A binder for this site on a BON domain-containing protein from the Rhizobium/Agrobacterium group has to satisfy a chemically mixed surface. A helix and a neighboring strand display several arginines, interspersed with glutamate, small polar residues and patches of hydrocarbon. Arginine is itself a mixed partner, with a charged tip that forms salt bridges and hydrogen bonds and a long stem that other side chains can rest against.

The target sequence is: MVFKAATFHGIAPTIESENAMRSALECEVANALAVAGGLDASDVTVTAVGQEIRLAGTVATSDEVRRASAVAEAMPGVRLVRNRILVG

The starting binder is a 113-residue nanobody: QVQLVESGGGLVQPGRSLRLSCAASGYILDISRTAWYRQAPGKQRELVASILASDRTEYADSVKGRFTISRDNGKNTVYLQMNSLKPEDTAVYYCNVDEDEYWGQGTQVTVSS

Predicted starting complex, target first:
């Protein structure tokens, strides 16, 4: 009889689903930044806290700082972008 | 330091227009979400309009079609054009950046006969 497996699975999935969703959103935003024209995102860090995206690191120009925000804002599931990228 | 200075409030008759300005020190307005909130006496603060770095905008249903948010990146200033004002629009209007990060001191708008 294998019916007891369902109870075992009910405890873990909620936490894993939240962490997986945050990981997926971070990856989607990071990928979008990596392929965006006019932006060198190699020194940009992306962190998701819920539906909020936090950007940090450095880019070469102030236009690139703005572009990083615009790219992140366009991603599905992003509610707010906090941009703390420096021009370096 | 980020500083936000609101201006343009005042006393006007119903049906008239006002334009609010939020001038920021620095360059964070075009990389951030800037929003106008308002708070009437005895009521909770409510979102009126917001503009994102991408220029995407959002409006409260009560002001849609009457108010327009815009940004002048050369002046690092966000505006709220308020047309067809009603007594119900009476409130202190606050400029805000990044939701819980930076707030201005507010500017009073009073719509009364």
């Amino acid at each position: 009889m294998v019916f007891k497996a369902a109870t075992f699975h009910g405890i873990a999935p909620t936490i894993e689903s939240e962490n997986a969703m945050r990981s997926a959103l971070e990856c989607e935003v990071a990928n979008a930044l990596a392929v965006a024209g006019g932006l060198d995102a190699s020194d940009v860090t992306v962190t998701a806290v819920g539906q909020e995206i936090r950007l940090a690191g450095t880019v070469a120009t102030s236009d690139e700082v703005r572009r990083a925000s615009a790219v992140a804002e366009a991603m599905p599931g992003v509610r707010l972008v906090r941009n703390r990228i420096l021009v370096g | 330091q980020v500083q936000l200075v609101e201006s343009g409030g005042g006393l006007v008759q119903p049906g008239r227009s006002l334009r609010l300005s939020c001038a920021a020190s620095g360059y964070i307005l075009d990389i951030s979400r800037t929003a106008w909130y308002r708070q009437a006496p005895g009521k909770q603060r409510e979102l009126v309009a917001s503009i994102l770095a991408s220029d995407r905008t959002e409006y409260a249903d009560s002001v849609k079609g009457r108010f327009t948010i815009s940004r002048d990146n050369g002046k690092n200033t966000v505006y709220l054009q308020m047309n067809s004002l009603k007594p119900e629009d009476t409130a202190v209007y606050y400029c805000n950046v990044d939701e819980d990060e930076y707030w201005g001191q507010g500017t009073q708008v009073t719509v009364s006969s």

All structures and binding effects here come from a computer model of the interface, not from measurement. Residues are numbered sequentially along each chain, without an antibody numbering scheme.

At the start, the binder's CDR1 and CDR2 loops meet the target helix from Val65 to Glu73. An acidic stretch of CDR3, Asp98 through Glu101, pairs with target Arg79, Arg82 and Arg84. Each trial edits the best design so far, called the baseline, and is compared with it.

## Trial 1: Edits in all three loops

Variant I31L+A53F+S54H+E101L has sharply decreased predicted affinity relative to the baseline. In the starting binder, Ile31 rests against target Val65, Arg66 and Asn83, while binder Ala53 and Ser54 hydrogen-bond to target Glu73. Binder Glu101 pairs with target Arg82 and Arg84.

The model cannot place the variant reliably. Crowding at the helix and the loss of a complementary charge are plausible causes, but no single edit can be blamed.

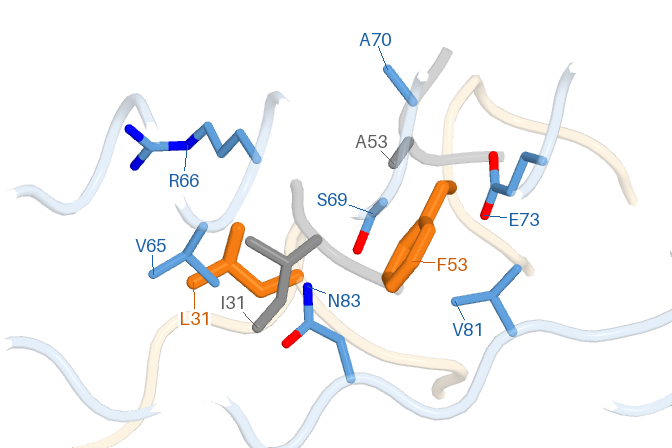
I31L and A53F, with old side chains in gray, new ones in orange, and target residues including Val65, Arg66 and Glu73 in blue. These views use one predicted model apiece and draw its polar contacts as dashes; the description keeps to bonds found in a majority of the models.

## Trial 2: Tyrosine at position 31

For I31Y, the model expects binding to rise. The new CDR1 tyrosine keeps isoleucine's packing against target Val65 and Arg66 and its backbone hydrogen bond to Ser69, while trading contact with Asn83 for Ser62. Nearby, binder Tyr27 gains a hydrogen bond to the target Asn83 backbone, and binder Asp30 loses its backbone bond to target Arg66.

The longer, flat side chain probably covers this part of the helix better. I31Y enters the baseline.

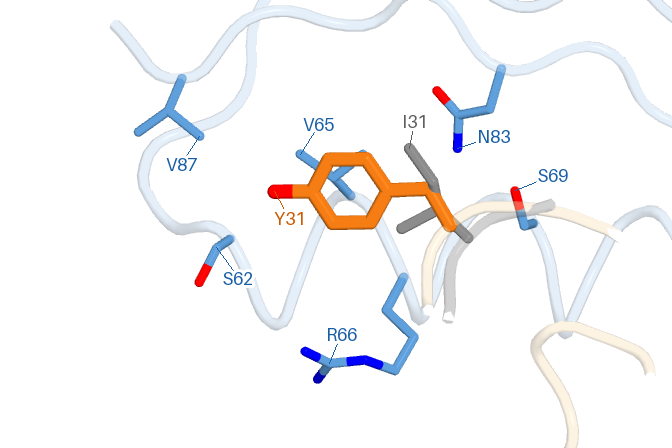
I31Y beside target Ser62, Val65, Arg66 and Ser69.

## Trial 3: Proline at position 53

After A53P, the binder is predicted to hold the target far more loosely than the baseline does. Proline still touches target Ser69, but alanine's backbone hydrogen bond to target Glu73 disappears, and binder Ser54 no longer rests on target Ala70. Proline has no amide hydrogen to donate, which likely makes it a poor fit where CDR2 binds through its backbone. Ala53 stays.

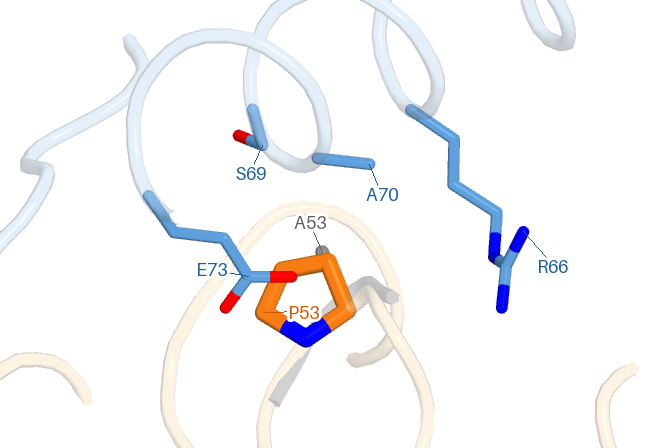
A53P near target Ser69, Ala70 and Glu73.

## Trial 4: Phenylalanine at position 99

The computed outcome of E99F is a large loss of binding. Glu99 in CDR3 forms a salt bridge with target Arg79 and lies against target Leu80, whereas phenylalanine finds no lasting partner. The edit appears to give up a charge pair without gaining any packing in return, and it is dropped.

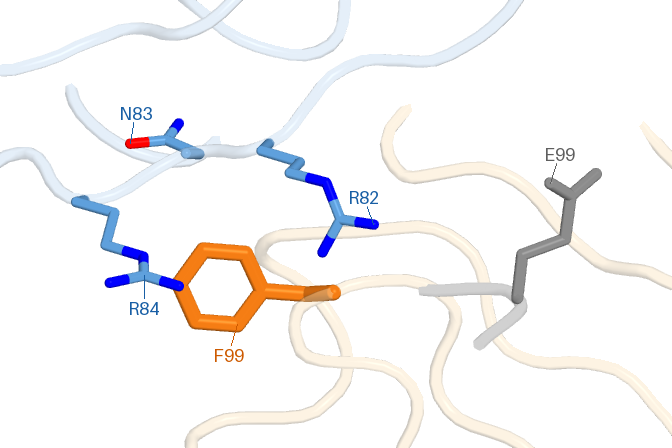
E99F near target Arg82, Asn83 and Arg84, with the old binder laid onto the new pose.

## Trial 5: Edits in CDR1 and CDR3

With Y27P+Y31F+R33V+Y102P, predicted affinity is greatly diminished versus the baseline. Binder Pro27 loses tyrosine's hydrogen bonds to target Asn83 and Arg84. Binder Phe31 stays against target Val65 and Arg66 but touches Asn83 instead of Ser62, and binder Val33 preserves the contact with target Leu80.

In CDR3, Pro102 makes no stable contact, and its neighbor Glu101 loses its salt bridges to target Arg82 and Arg84. The prolines may distort both loops, although their effects are not isolated. None of the edits is kept.

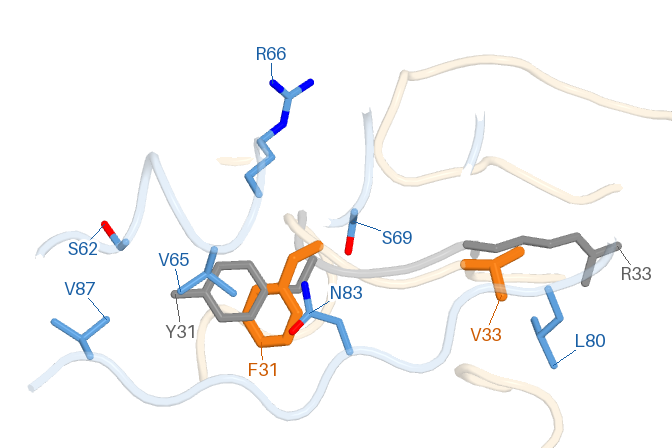
Y31F and R33V with target Ser62, Val65, Arg66, Leu80 and Asn83.

## Trial 6: Tyrosine at position 101

Let's talk about E101Y. It hurts predicted binding. Tyrosine lies against target Arg82 and hydrogen-bonds to it, replacing glutamate's salt bridges to Arg82 and Arg84. Binder Asp98 also loses its backbone bond to target Arg82. A neutral ring seems an incomplete substitute for negative charge beside these arginines, so the binder keeps Glu101.

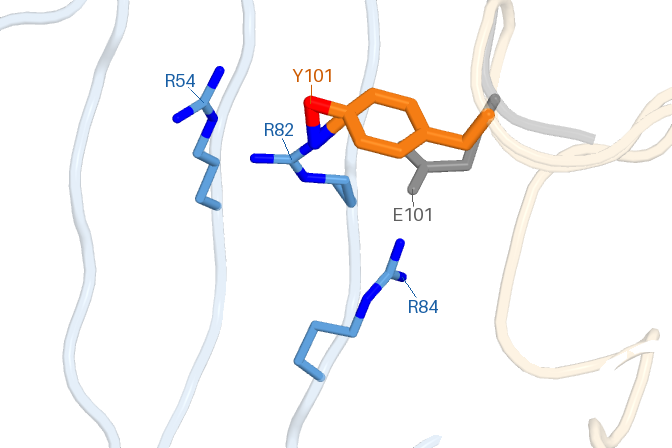
E101Y with target Arg54, Arg82 and Arg84.

## Trial 7: Tyrosine at position 53

Variant A53Y has much lower modelled affinity than the baseline. Binder Ala53 sits against target Ser69, close enough to the helix for its backbone to bond to Glu73. The variant has no dependable bound structure, but a reasonable inference is that a space suited to a methyl group cannot take an aromatic ring. The edit is discarded.

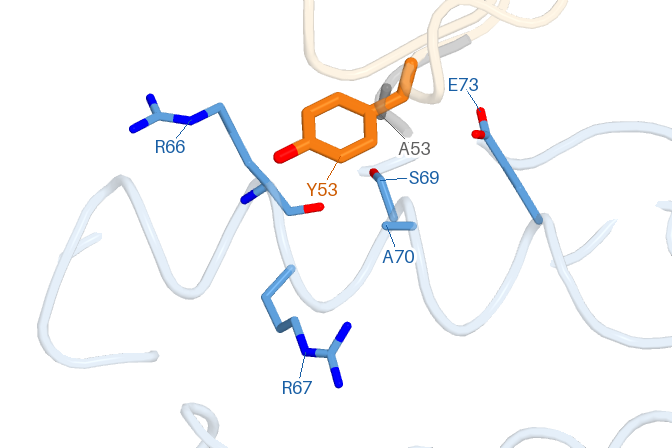
A53Y beside target Arg66, Ser69, Ala70 and Glu73.

## Trial 8: Changing size across the loops

For Y27W+Y31T+L52G+D100Y, the model expects binding to fall steeply. These edits replace the side chains that hydrogen-bond to target Asn83 and Arg84, cover Ser62 and Val65, lean on Glu73 and pair with Arg82, respectively. The new contacts are too uncertain to read, so the loss cannot be traced to any one change. The baseline stands.

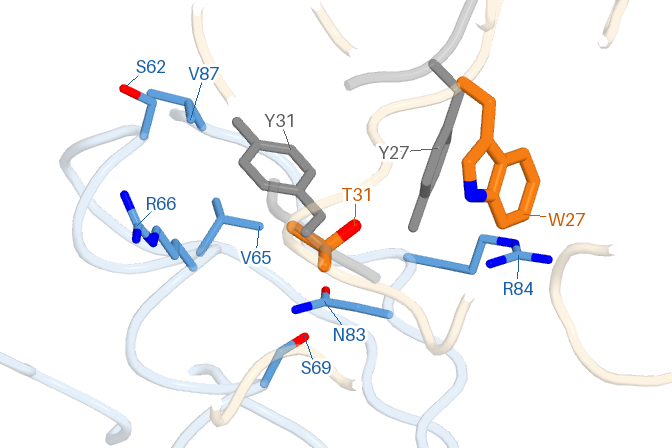
Y31T and Y27W with target Ser62, Val65, Asn83 and Arg84.

## Trial 9: Aromatic and small polar residues

After I28F+D30Y+A53S+D98N, the binder is expected to hold on about as tightly as the baseline does. Binder Ser53 adds hydrogen bonds to target Arg66, Ala70 and Glu73. Binder Tyr31 gains one to target Ser62, which the new Phe28 also grazes.

In exchange, binder Tyr30 rests on target Arg66 without aspartate's salt bridge, binder Asn98 is left with only faint contacts, and binder Tyr27 loses its bond to target Asn83. Gains and losses may cancel, so an even result does not show that each edit is harmless. None is carried forward.

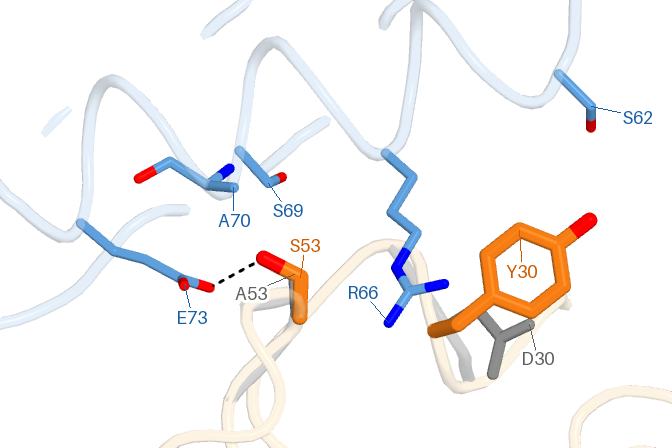
A53S and D30Y near target Arg66, Ala70 and Glu73.

## Trial 10: Histidine at position 102

The predicted outcome of Y102H is a loss of binding. Tyr102 in CDR3 only brushes target Arg84, and histidine makes no persistent contact. However, binder Glu101 loses its salt bridge to target Arg82, suggesting that the tyrosine helps position its neighbor. Tyr102 is retained.

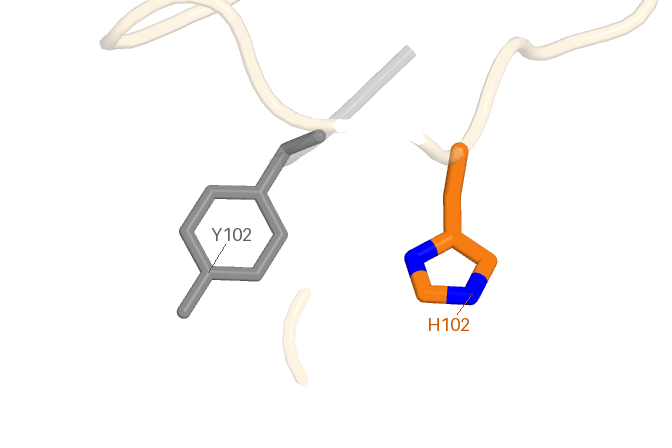
Y102H, with the old binder laid onto the new pose and no target residue close enough to draw.

## Trial 11: Proline, aromatics and lysine

With Y31P+S54F+D98Y+Y102K, computed affinity falls far below the baseline. The edits remove the ring covering target Val65, the hydroxyl bonded to Glu73, and both the carboxylate paired with Arg84 and the tyrosine that skims it. No trustworthy arrangement of the complex emerges. Disturbing all three loops may leave too little to anchor the binder, and the set is dropped.

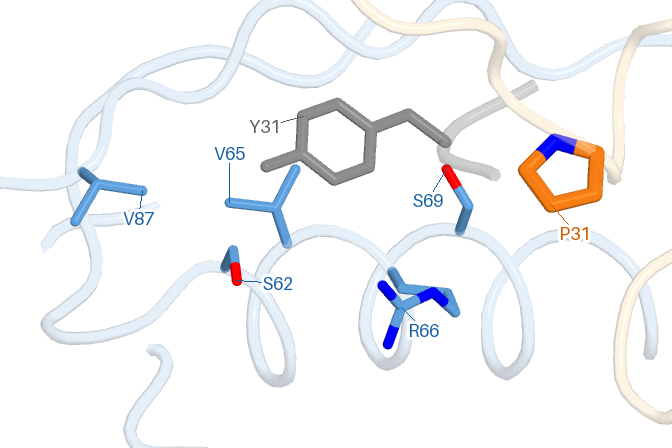
Y31P near target Ser62, Val65, Arg66 and Ser69, with the variant laid onto the earlier design's pose.

## Trial 12: Redistributing the rings

Consider Y27E+Y31L+S54H+D98Y. It severely hurts predicted binding. Binder His54 still hydrogen-bonds to target Glu73, and binder Tyr98 lies along target Arg82 and Asn83, though without the salt bridge to Arg84. Binder Asp30, Ala53 and Asn73 even gain contacts with the helix.

Yet Glu27 and Leu31 in CDR1 both disengage from the target. The new contacts apparently fail to replace what is lost, and the baseline is unchanged.

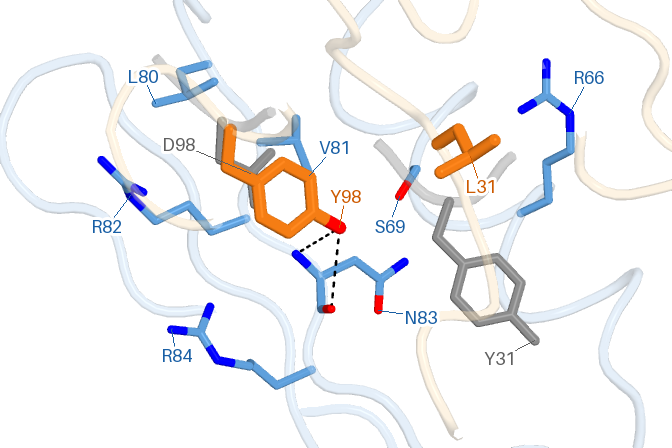
D98Y and Y31L with target Arg66, Ser69, Arg82, Asn83 and Arg84.

## Trial 13: Aspartate at position 54

Variant S54D shows a large decrease in predicted affinity. Binder Ser54 fits against target Ala70 and bonds to target Glu73 through both backbone and hydroxyl. Aspartate would put a negative charge beside that glutamate and remove a hydrogen-bond donor. Repulsion is a likely explanation, although the model offers no reliable structure to check it against. Ser54 stays.

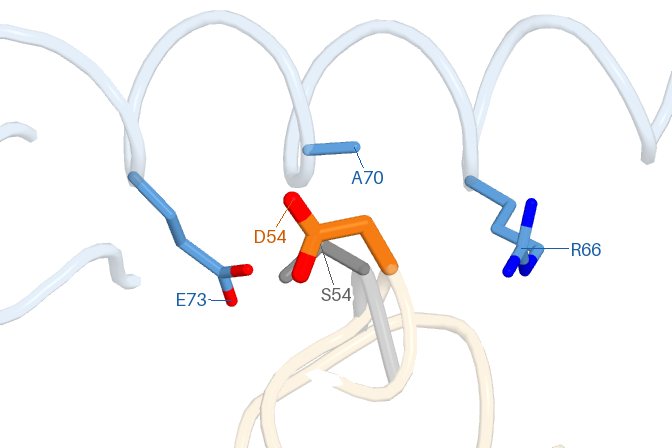
S54D beside target Arg66, Ala70 and Glu73.

## Trial 14: Serine at position 30

For D30S, the model expects binding to strengthen. Asp30 in CDR1 packs against target Arg66 and forms a salt bridge with it, whereas serine touches it only lightly. Meanwhile, binder Tyr31 gains a hydrogen bond to target Ser62.

A salt bridge can be worth little once the cost of stripping water from its charges is paid, and the smaller residue may let the adjacent tyrosine settle better. D30S joins I31Y in the baseline.

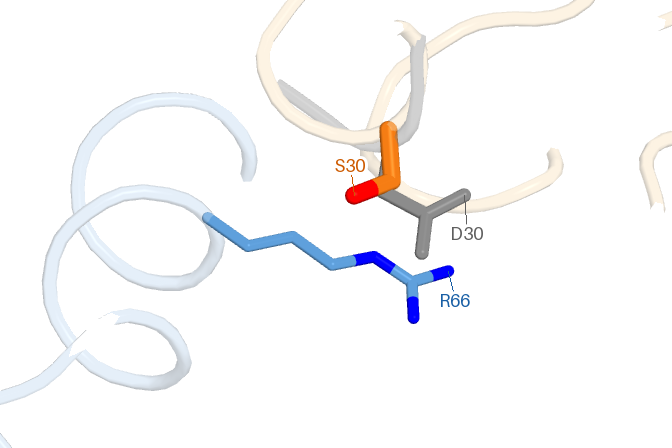
D30S next to target Arg66.

## Trial 15: Proline at position 52

After L52P, the modelled binder grips the target much more loosely than the baseline does. Leucine's packing against target Glu73 dwindles to a glancing contact, and binder Tyr31 loses its bond to target Ser62. Binder Arg71 no longer sits close to the like-charged target Arg66, but any relief is insufficient. Proline may reshape CDR2 and shift the binder along the helix. Leu52 remains.

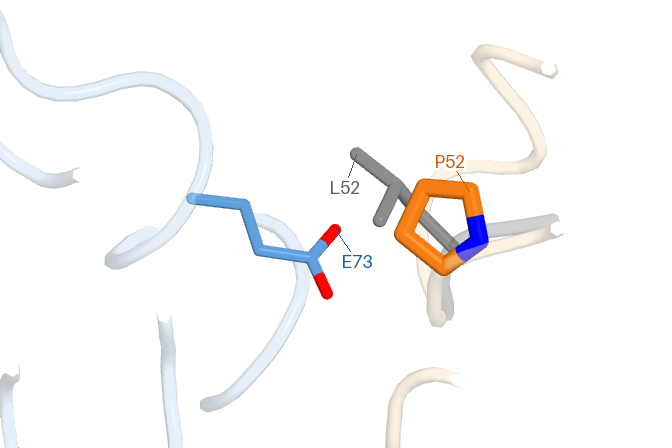
L52P next to target Glu73.

## Trial 16: Neighboring pairs in CDR1 and CDR3

The computed outcome of I28M+L29V+D98N+E99I is a gain in binding. CDR1 contacts change little, as Met28 still grazes target Ser62 and Val29 has no regular partner. In CDR3, Asn98 packs against target Arg82 and Asn83 and hydrogen-bonds to the Asn83 backbone, while binder Ile99 lies against target Leu80 and Arg82.

The replaced acids lose their salt bridges, and binder Glu101 keeps only target Arg84 as a partner. The close approach of binder Arg71 to target Arg66 also disappears. A snug fit along the strand may outweigh the lost charge pairs, though no single edit can take the credit. All four enter the baseline.

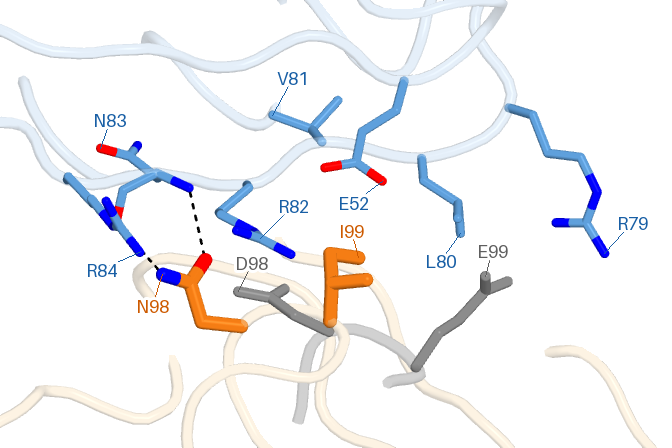
D98N and E99I along target Arg79, Leu80, Arg82, Asn83 and Arg84.

## Trial 17: Changing length and charge

With Y31M+S32G+S54R+E101D, expected affinity is greatly reduced versus the baseline. The set removes the tyrosine bonded to target Ser62, makes CDR1 more flexible and shortens the acid that reaches target Arg84. Binder Arg54 could in principle pair with target Glu73, but it may be too bulky for serine's place. Without a credible bound structure, the cause stays open. The edits are discarded.

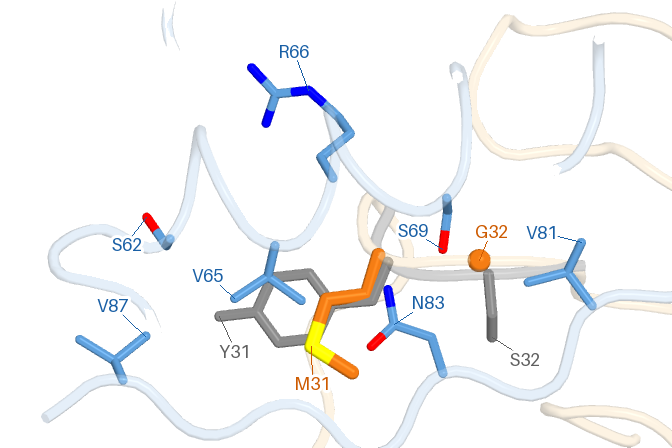
Y31M and S32G near target Ser62, Val65, Ser69, Val81 and Asn83.

## Trial 18: Threonine at position 32

Let's turn to S32T. It weakens predicted binding. Ser32 in CDR1 lightly touches target Ser69, Val81 and Asn83, while threonine forms a hydrogen bond to the Val81 backbone. The contacts do not explain the loss, a reminder that an added hydrogen bond need not improve a design. Ser32 is kept.

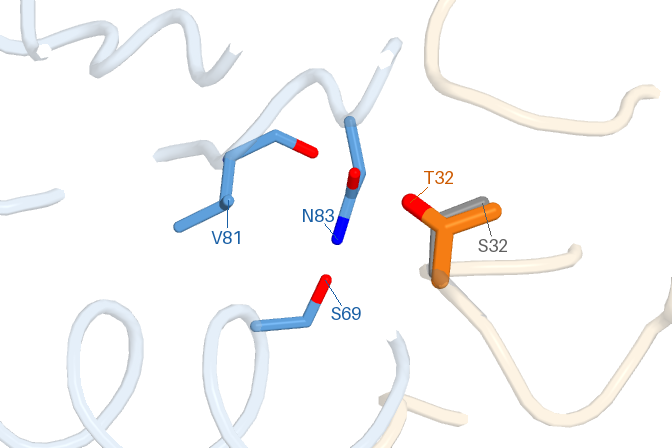
S32T among target Ser69, Val81 and Asn83.

## Trial 19: Isoleucine at position 31

Variant Y31I, which restores the starting residue, has far lower predicted affinity than the baseline. Isoleucine packs against target Val65, Arg66 and Asn83 but does not reach Ser62. Binder Tyr27 and Asn98 lose their bonds to the target Asn83 backbone, and binder Ile99 leaves target Arg82.

Binder Asn98 gains a backbone bond to target Arg82, and binder Asp55 pairs with target Arg66, which again lies near the positive charge of binder Arg71. Such widespread changes suggest that Tyr31 helps set how the whole binder sits, and it stays.

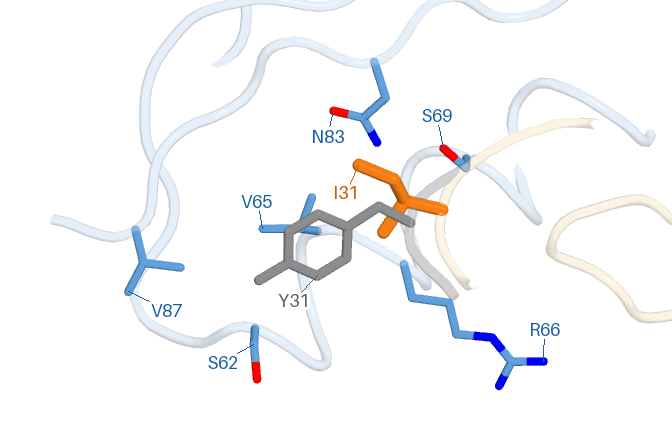
Y31I beside target Ser62, Val65, Arg66 and Asn83.

## What this target wants from a binder

The best design is the baseline from trial 16, which carries I28M+L29V+D30S+I31Y+D98N+E99I. It is predicted to bind far better than the starting nanobody, and its interface is modelled with confidence.

Its sequence is: QVQLVESGGGLVQPGRSLRLSCAASGYMVSYSRTAWYRQAPGKQRELVASILASDRTEYADSVKGRFTISRDNGKNTVYLQMNSLKPEDTAVYYCNVNIDEYWGQGTQVTVSS

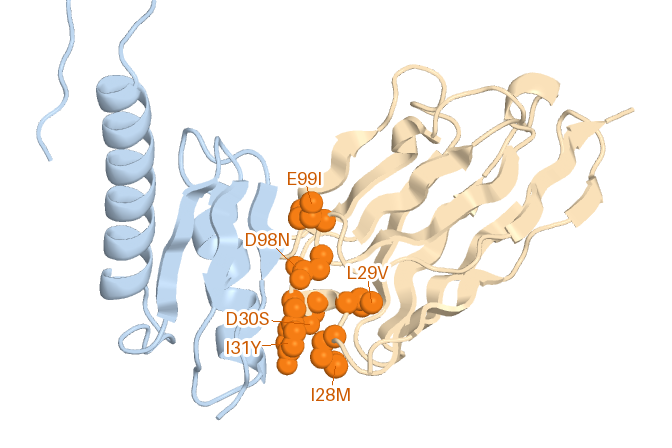
The whole final complex, with the target in pale blue, the binder in pale orange and the side chains that differ from the start as orange spheres.

In CDR1, the predictions favor tyrosine at position 31, where it covers target Val65 and hydrogen-bonds to target Ser62. Single edits in both directions support this choice over isoleucine. Serine is preferred on either side, over aspartate at 30 and threonine at 32, while binder Tyr27 bonds to the target Asn83 backbone.

In CDR2, they favor a close fit around target Glu73, with leucine at binder position 52, a small residue with a free backbone amide at 53 and a small hydrogen-bond donor at 54. Proline at 52 or 53, an aromatic ring at 53 and an acid at 54 are best avoided. Every set with a bulky residue at 54 also fares poorly.

In CDR3, the predictions favor keeping Glu101 opposite target Arg84, with binder Tyr102 beside it. Binder Asn98 and Ile99 supply hydrogen bonding and aliphatic packing along the strand, although their benefit is seen only within a group of edits, and phenylalanine at 99 is disfavored. Despite the target's many arginines, the predictions favor close packing and well-placed hydrogen bonds over giving every positive charge an acidic partner.